Scientist: The target is the phosphomevalonate dehydratase small subunit-like domain-containing protein from Ignicoccus.

Target sequence: MTLKAFSRQVFEMKEVCGRALLVENLGKAEVVKVKGRISFLGEVNPKEGKLYDGRSIANRILIAKGPKGSTVGAYVIYALKYYSNAPLAIIFEEESDPIVVSGSVVAGITHGDKFGRIDVSDGELCEVIVDHGKLCLRC

Starting nanobody, numbered sequentially like the target: QVQLQESGGGLVQAGGSLRLSCAASGNLSRFIAVGWYRQAPGKEREFVAGILKRLPLYADSVKGRFTISRDNAKNTVYLQMNSLKPEDTAVYYCAAFSVEELEQYWGQGTQVTVSS

In silico complex, binder last:
């Protein structure tokens, strides 16, 4: 009984997948999970590579429900790359918008959407991979 | 300091066309992004069209109807608006963005009114 519970814990890993909008860099990184939707203009400092709450997103997996506002998101996403503070990936639970997609493409930042509910903790180590044409997180 | 001045707004019937101009007092090629935003009464300002580096970008609501361009010799950005709809009624703002110093410059806006 104790060995079975331990074995299941060791072999259970979380995997969630969504649409691959752009695939550039892949690999392991810590998750930075935003509550709800994200406004890149209002919530991201690209020169520092940080959210307004002080968490760094540079080389990390940025997770949010989706984008909010119709602001200058593409510019801020490009600026993240310009300052060498780009996240490893930008992952949305819901559908992305053309602004974020275009910014990600121009900046060369891995981006995916339509993952559905992503039940991982902020700070958790996950791996971004491609599996059967989908973008996936394995934690 | 760069100043942006919009022109070309006005009243037009649905299905008609307008061409907006945004003249800059400085060299627009220094900005990584230039473009157009709009704000209807009671709504938030929304992206319409822009050029990020050399890539033209469009909001879904205007794709296929609006065309953005720039003229480096005249230091001007244009928005050609075709097949206008009443939903396009708004104040249209020109904007320019620099990654150096993260500066944002905005024009004063020009009113576009599309009647049914």
């Amino acid at each position: 009984m104790t060995l079975k519970a331990f074995s299941r814990q060791v072999f259970e890993m979380k995997e969630v997948c969504g649409r691959a909008l752009l695939v550039e860099n892949l690999g392991k990184a810590e998750v930075v999970k935003v509550k709800g939707r994200i406004s890149f203009l209002g919530e991201v400092n690209p020169k520092e590579g940080k959210l307004y709450d002080g968490r760094s997103i540079a080389n990390r997996i940025l997770i949010a429900k989706g984008p909010k506002g119709s602001t200058v998101g593409a510019y801020v996403i490009y600026a993240l790359k310009y300052y060498s503070n780009a996240p490893l990936a930008i992952i949305f639970e819901e559908e992305s918008d053309p602004i974020v997609v275009s910014g990600s493409v121009v900046a060369g930042i891995t981006h995916g959407d339509k993952f559905g509910r992503i039940d991982v903790s902020d700070g958790e180590l996950c791996e971004v991979i491609v599996d059967h044409g989908k973008l996936c997180l394995r934690c | 300091q760069v100043q942006l001045q919009e022109s070309g707004g006005g009243l037009v019937q649905a299905g008609g066309s307008l061409r907006l101009s945004c003249a800059a007092s400085g060299n627009l090629s220094r900005f990584i992004a230039v473009g157009w935003y709009r704000q209807a009464p009671g709504k938030e300002r929304e992206f319409v069209a822009g050029i990020l580096k050399r890539l033209p970008l469009y909001a879904d609501s205007v794709k296929g109807r609006f065309t953005i361009s720039r003229d480096n010799a005249k230091n001007t950005v244009y928005l050609q608006m075709n097949s206008l709809k009443p939903e396009d009624t708004a104040v249209y703002y020109c904007a320019a963005f620099s990654v150096e110093e993260l500066e944002q410059y905005w024009g004063q806006g020009t009113q576009v009114t599309v009647s049914s």

Colleague: All structures and binding effects here are computed, not measured.

Scientist: The first trial is I32R+K53P. Binder I32, in CDR1, rests against target Y75 and Y78, and binder K53, in CDR2, also meets Y78. How does the variant fare against the starting design?

Colleague: It is predicted to fare worse, so the start remains our template, the design we build on. No reliable pose emerges. Arginine may suit those rings less than isoleucine does, or proline may distort CDR2.

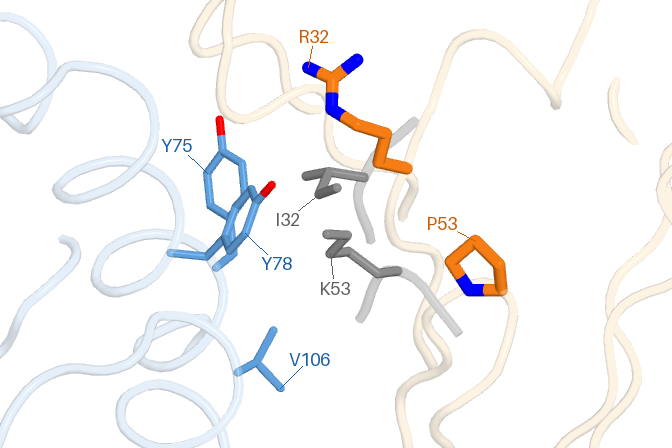
I32R+K53P laid onto the earlier pose near target Y75, Y78 and V106, with old side chains gray, new ones orange and target residues blue. These views use one predicted model apiece and draw its polar contacts as dashes; the text follows the consensus of the predictions, so the two can differ.

Scientist: Binder S98, in CDR3, hydrogen-bonds through its backbone to target Y75. Does S98I hurt or help?

Colleague: It hurts predicted binding and leaves the pose uncertain. A bulkier, branched side chain may shift the backbone that makes this bond.

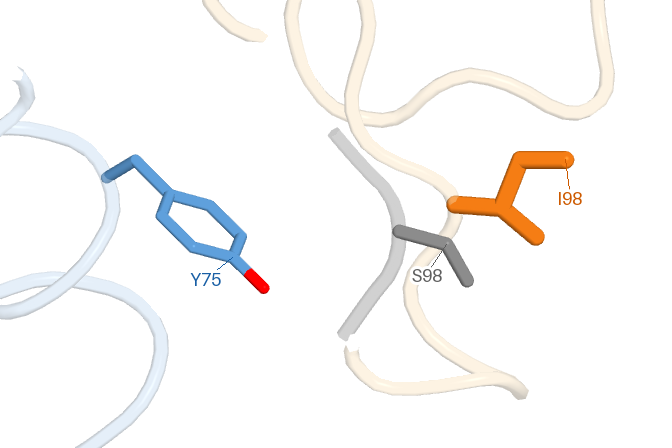
S98I laid onto the earlier pose beside target Y75.

Scientist: Binder L52, in CDR2, touches target A74, Y78 and V106, while binder L102, in CDR3, touches target P46 and K47. What do you predict for L52I+L102V?

Colleague: Probably weaker engagement, with no dependable pose. Both swaps stay hydrophobic but branch closer to the backbone, and either could spoil the fit.

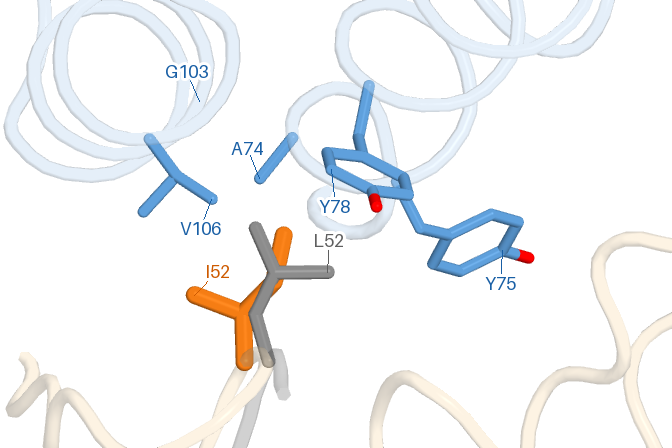
L52I among target A74, Y75, Y78, G103 and V106.

Scientist: Binder V99, in CDR3, nestles among target Y75, Y78, A79 and Y82, with a backbone hydrogen bond to Y83. Does V99L bind better?

Colleague: No, predicted binding is worse, and the new contacts are unclear. This tyrosine-lined space may be too tight for leucine.

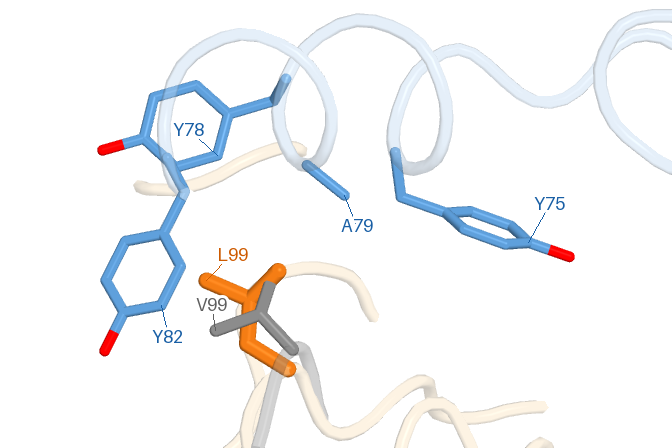
V99L among target Y75, Y78, A79 and Y82.

Scientist: Binder L57, in CDR2, lies against target S102. How does L57I compare with the template?

Colleague: It is predicted to fare better and becomes the template. Isoleucine meets the same serine, so that contact doesn't explain the gain.

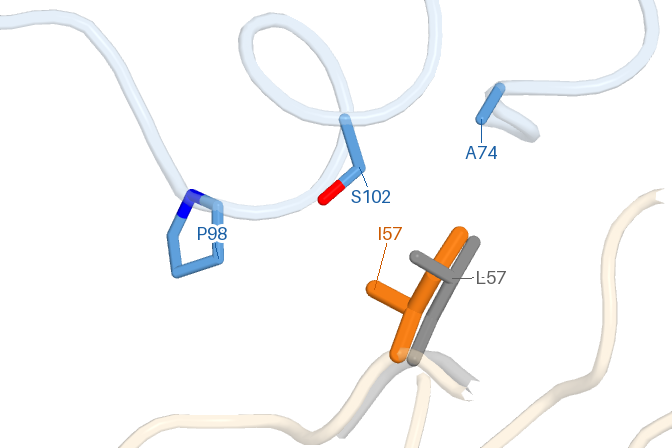
L57I near target A74, P98 and S102.

Scientist: In this template's CDR2, K53 touches target Y78 and V106, and L55 touches target S102 and V106. Does K53R+L55F hurt or help?

Colleague: It hurts, by the prediction. Arginine keeps lysine's partners, but phenylalanine retains only target V106. Losing the serine contact may matter, though neither swap is tried alone.

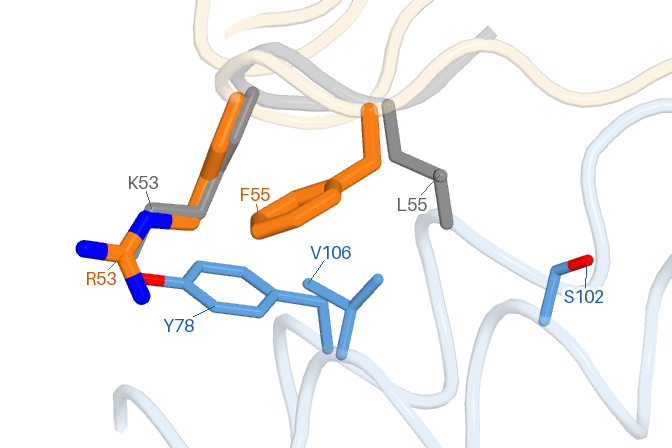
K53R+L55F beside target Y78, S102 and V106.

Scientist: I32P+L52I changes the binder's isoleucine on target Y75 and Y78 and its leucine on target A74, Y78 and V106. What is the expected consequence?

Colleague: Much weaker predicted engagement, without a trustworthy pose. Proline removes a backbone hydrogen-bond donor and could bend CDR1, but L52I may share the blame.

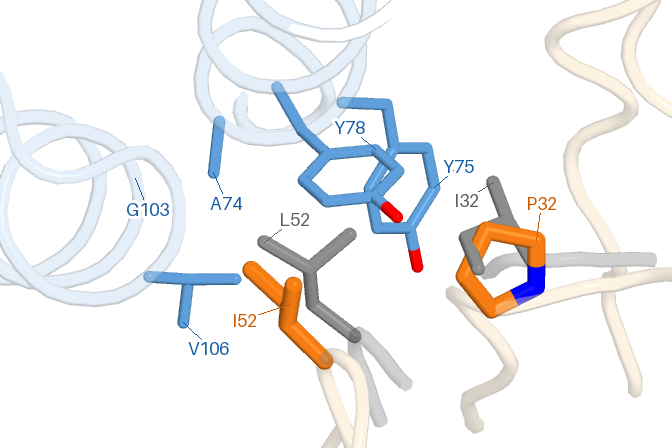
I32P+L52I with target A74, Y75, Y78, G103 and V106.

Scientist: Does L52F, replacing that same leuc­ine against target A74, Y78 and V106, improve binding?

Colleague: No, modelled binding is worse. The ring keeps those partners and adds target Y75, S102 and G103, so the contacts don't explain the decline. Touching more need not mean fitting better.

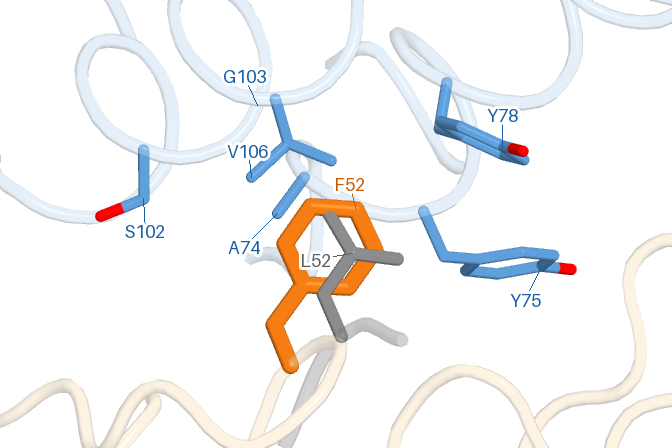
L52F among target A74, Y75, Y78, S102, G103 and V106.

Scientist: And how does L52D fare, at the position facing target A74, Y78 and V106?

Colleague: It is predicted to fare worse. The binder adopts a different pose, with aspartate touching and hydrogen-bonding to target T71. A charge is probably unwelcome on the largely nonpolar patch that leucine covers.

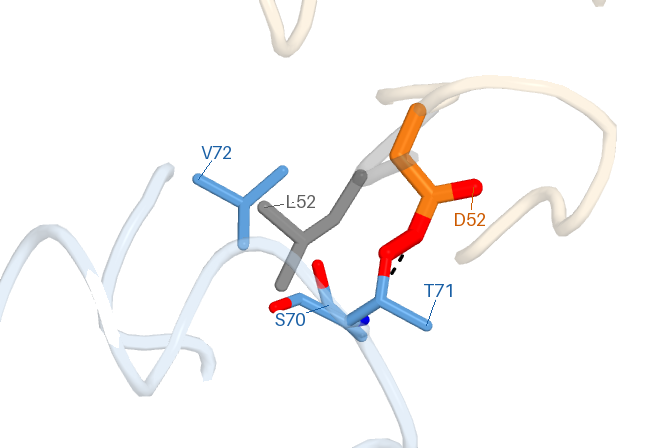
L52D near target S70, T71 and V72, with the old binder laid onto the new pose.

Scientist: Binder L52 still meets target A74, Y78 and V106, and binder L102 now reaches target Y83 as well as P46 and K47. Does L52I+L102R hurt or help?

Colleague: It hurts predicted binding badly, and the placement is unresolved. Arginine might be repelled by target K47, although its effect can't be separated from that of L52I.

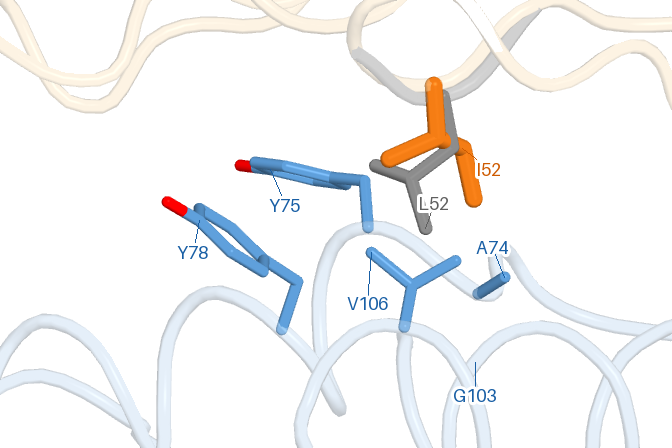
L52I laid onto the earlier pose by target A74, Y75, Y78, G103 and V106.

Scientist: What do you predict for I32W+L102P? The binder's isoleucine contacts target Y75 and Y78, and its leucine contacts target P46, K47 and Y83.

Colleague: Probably far weaker engagement, with no convincing pose. Tryptophan could crowd the tyrosines, proline could reshape CDR3, or both.

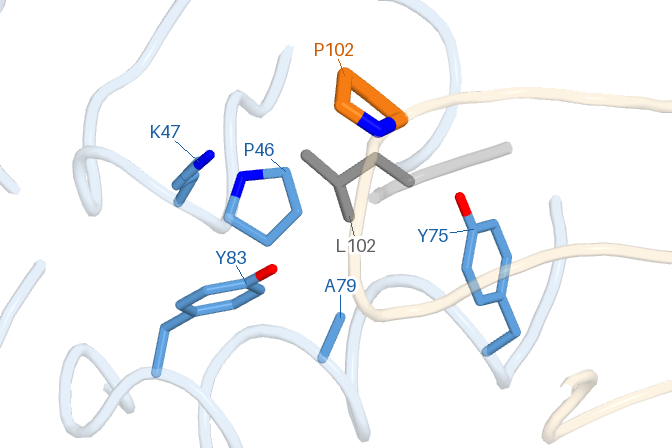
L102P laid onto the earlier pose near target P46, K47, Y75, A79 and Y83.

Scientist: Binder I32 and V99 share target Y75 and Y78, and the valine also reaches target A79, Y82 and Y83. Does I32K+V99E bind better?

Colleague: No, computed binding is far worse. There is no reliable structure to inspect, but burying either charge against these rings would probably cost favorable interactions with water.

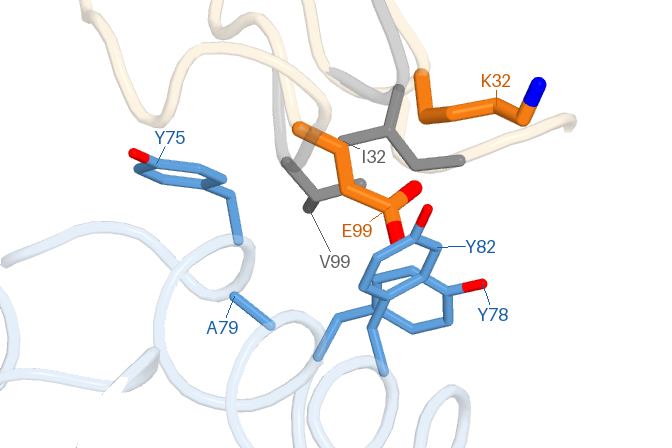
I32K+V99E laid onto the earlier pose by target Y75, Y78, A79 and Y82.

Scientist: Binder L52 sits on target A74, Y78 and V106, while binder Q104, in CDR3, only grazes target L41 and Y75. How does L52F+Q104M fare?

Colleague: It is predicted to fare better, and both swaps enter the template. Phenylalanine again adds target Y75, S102 and G103, and methionine settles against target V72 and Y75. In the binder's framework, Y37 gains a hydrogen bond to target T71, and F47 moves from target I99 to T71. Binder K53 gains a hydrogen bond to target Y78, while binder L55 and I57 loosen from target V106 and S102, respectively.

Since L52F alone loses to the same template, Q104M makes the difference in this pairing, plausibly by replacing a polar amide with a flexible, nonpolar chain. Whether it would help without L52F is unknown.

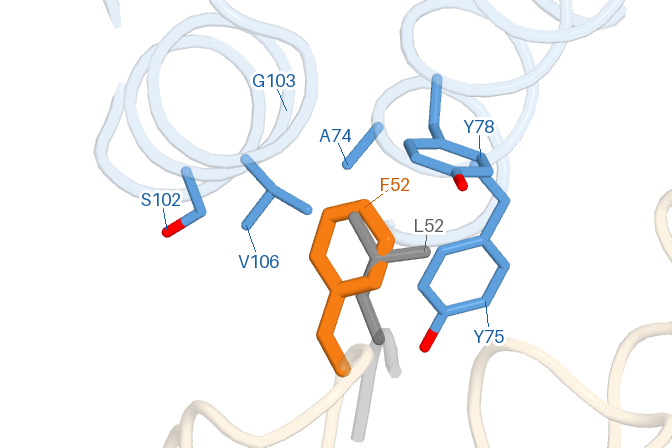
L52F with target A74, Y75, Y78, S102, G103 and V106.

Scientist: In the binder's CDR3, F97 leans on target V72 and Y75, and the E100 backbone now hydrogen-bonds to target Y83. Does F97L+E100P hurt or help?

Colleague: It hurts greatly in the prediction, leaving the pose in doubt. Leucine may cover less surface than the ring does, and proline may disturb the backbone bond.

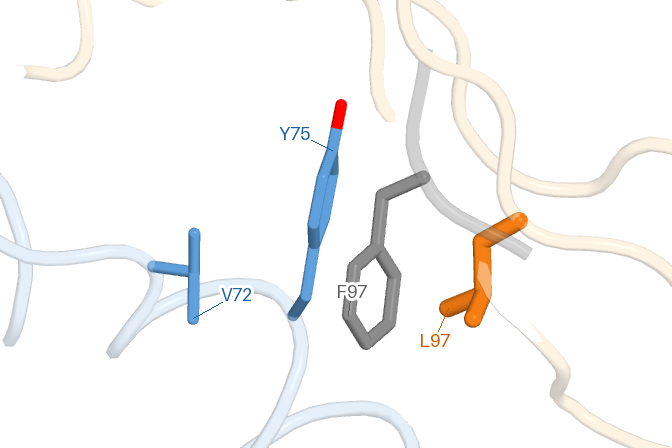
F97L beside target V72 and Y75.

Scientist: What should F97H alone do to engagement, given that the phenylalanine touches target V72 and Y75?

Colleague: Engagement is expected to be much weaker, and no clear pose results. Histidine is aromatic but smaller and more polar, which suggests this spot needs hydrophobic bulk.

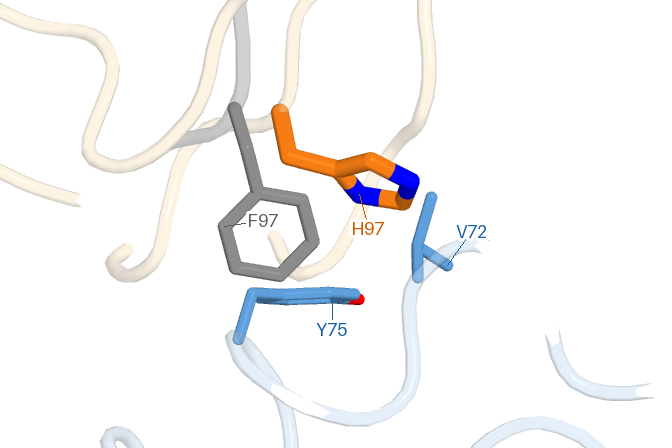
F97H beside target V72 and Y75.

Scientist: Binder I32 touches target Y75 and Y78, and binder F52 spans those plus target A74, S102, G103 and V106. Does I32Y+F52Y improve binding?

Colleague: No, predicted binding falls sharply, and the contacts can't be assigned. A ring may be too large at binder position 32, or the added hydroxyl at 52 may be buried without a partner.

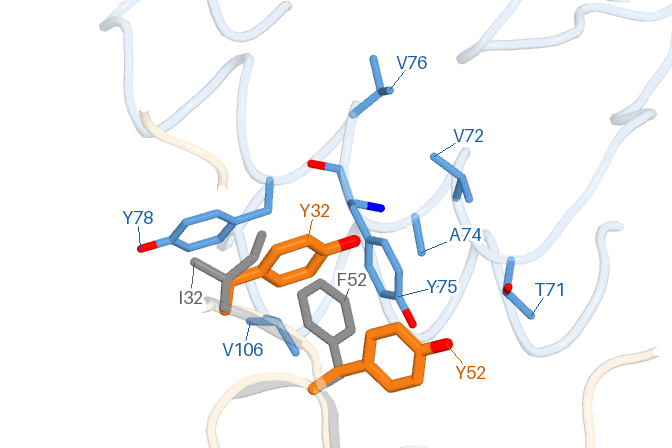
I32Y+F52Y laid onto the earlier pose near target T71, V72, A74, Y75, V76, Y78 and V106.

Scientist: Binder I57 now only brushes target S102, and binder E101, in CDR3, has no lasting target contact. How does I57L+E101R compare with the template?

Colleague: It is predicted to fare better, and both swaps are kept. Leucine rests against target S102, while arginine finds no steady partner. This reverses L57I, so the preferred shape may depend on its neighbors, but the charge change could instead be responsible.

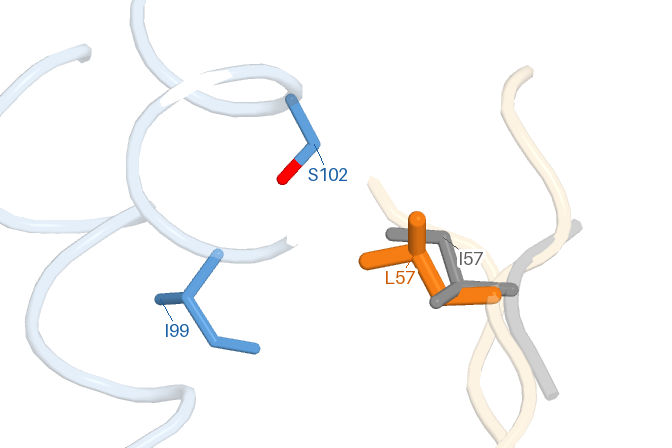
I57L near target I99 and S102.

Scientist: Which design is best overall?

Colleague: That one, which differs from the start by L52F+E101R+Q104M. Its predicted binding is far better than the start's, and the modelled interface is moderately confident.

Final sequence: QVQLQESGGGLVQAGGSLRLSCAASGNLSRFIAVGWYRQAPGKEREFVAGIFKRLPLYADSVKGRFTISRDNAKNTVYLQMNSLKPEDTAVYYCAAFSVERLEMYWGQGTQVTVSS

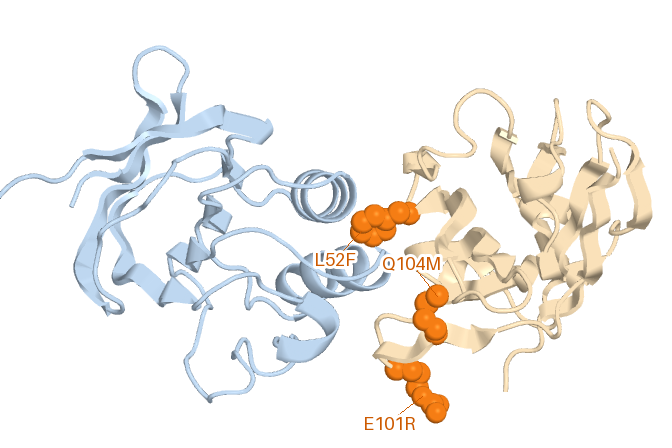
The final complex, with the target pale blue, the binder pale orange and side chains that differ from the start as orange spheres.

Scientist: So what does this target want from a binder?

Colleague: The predictions favor closely fitted hydrophobic side chains around the target's helical Y75 and Y78. On the binder, that means isoleucine at 32 against both rings, compact valine at 99 beside target A79 and Y82, and phenylalanine at 97 and methionine at 104 over target V72 and Y75. Binder F52 bridges the tyrosines and the target's S102 to V106 stretch, but comes out ahead only alongside M104.

Around that core, the favored design keeps binder leucines at 55 and 57 against target S102, and at 102 against target P46 and K47. Hydrogen bonds join binder Y37, K53 and the V99 backbone to target T71, Y78 and Y83, respectively.

The predictions discourage aspartate at binder position 52, histidine at 97, and the extra bulk of isoleucine at 98 or leucine at 99. They also disfavor prolines in the contacting loops, large rings at 32, and charges at 32, 99 or 102, though that evidence comes only from paired swaps.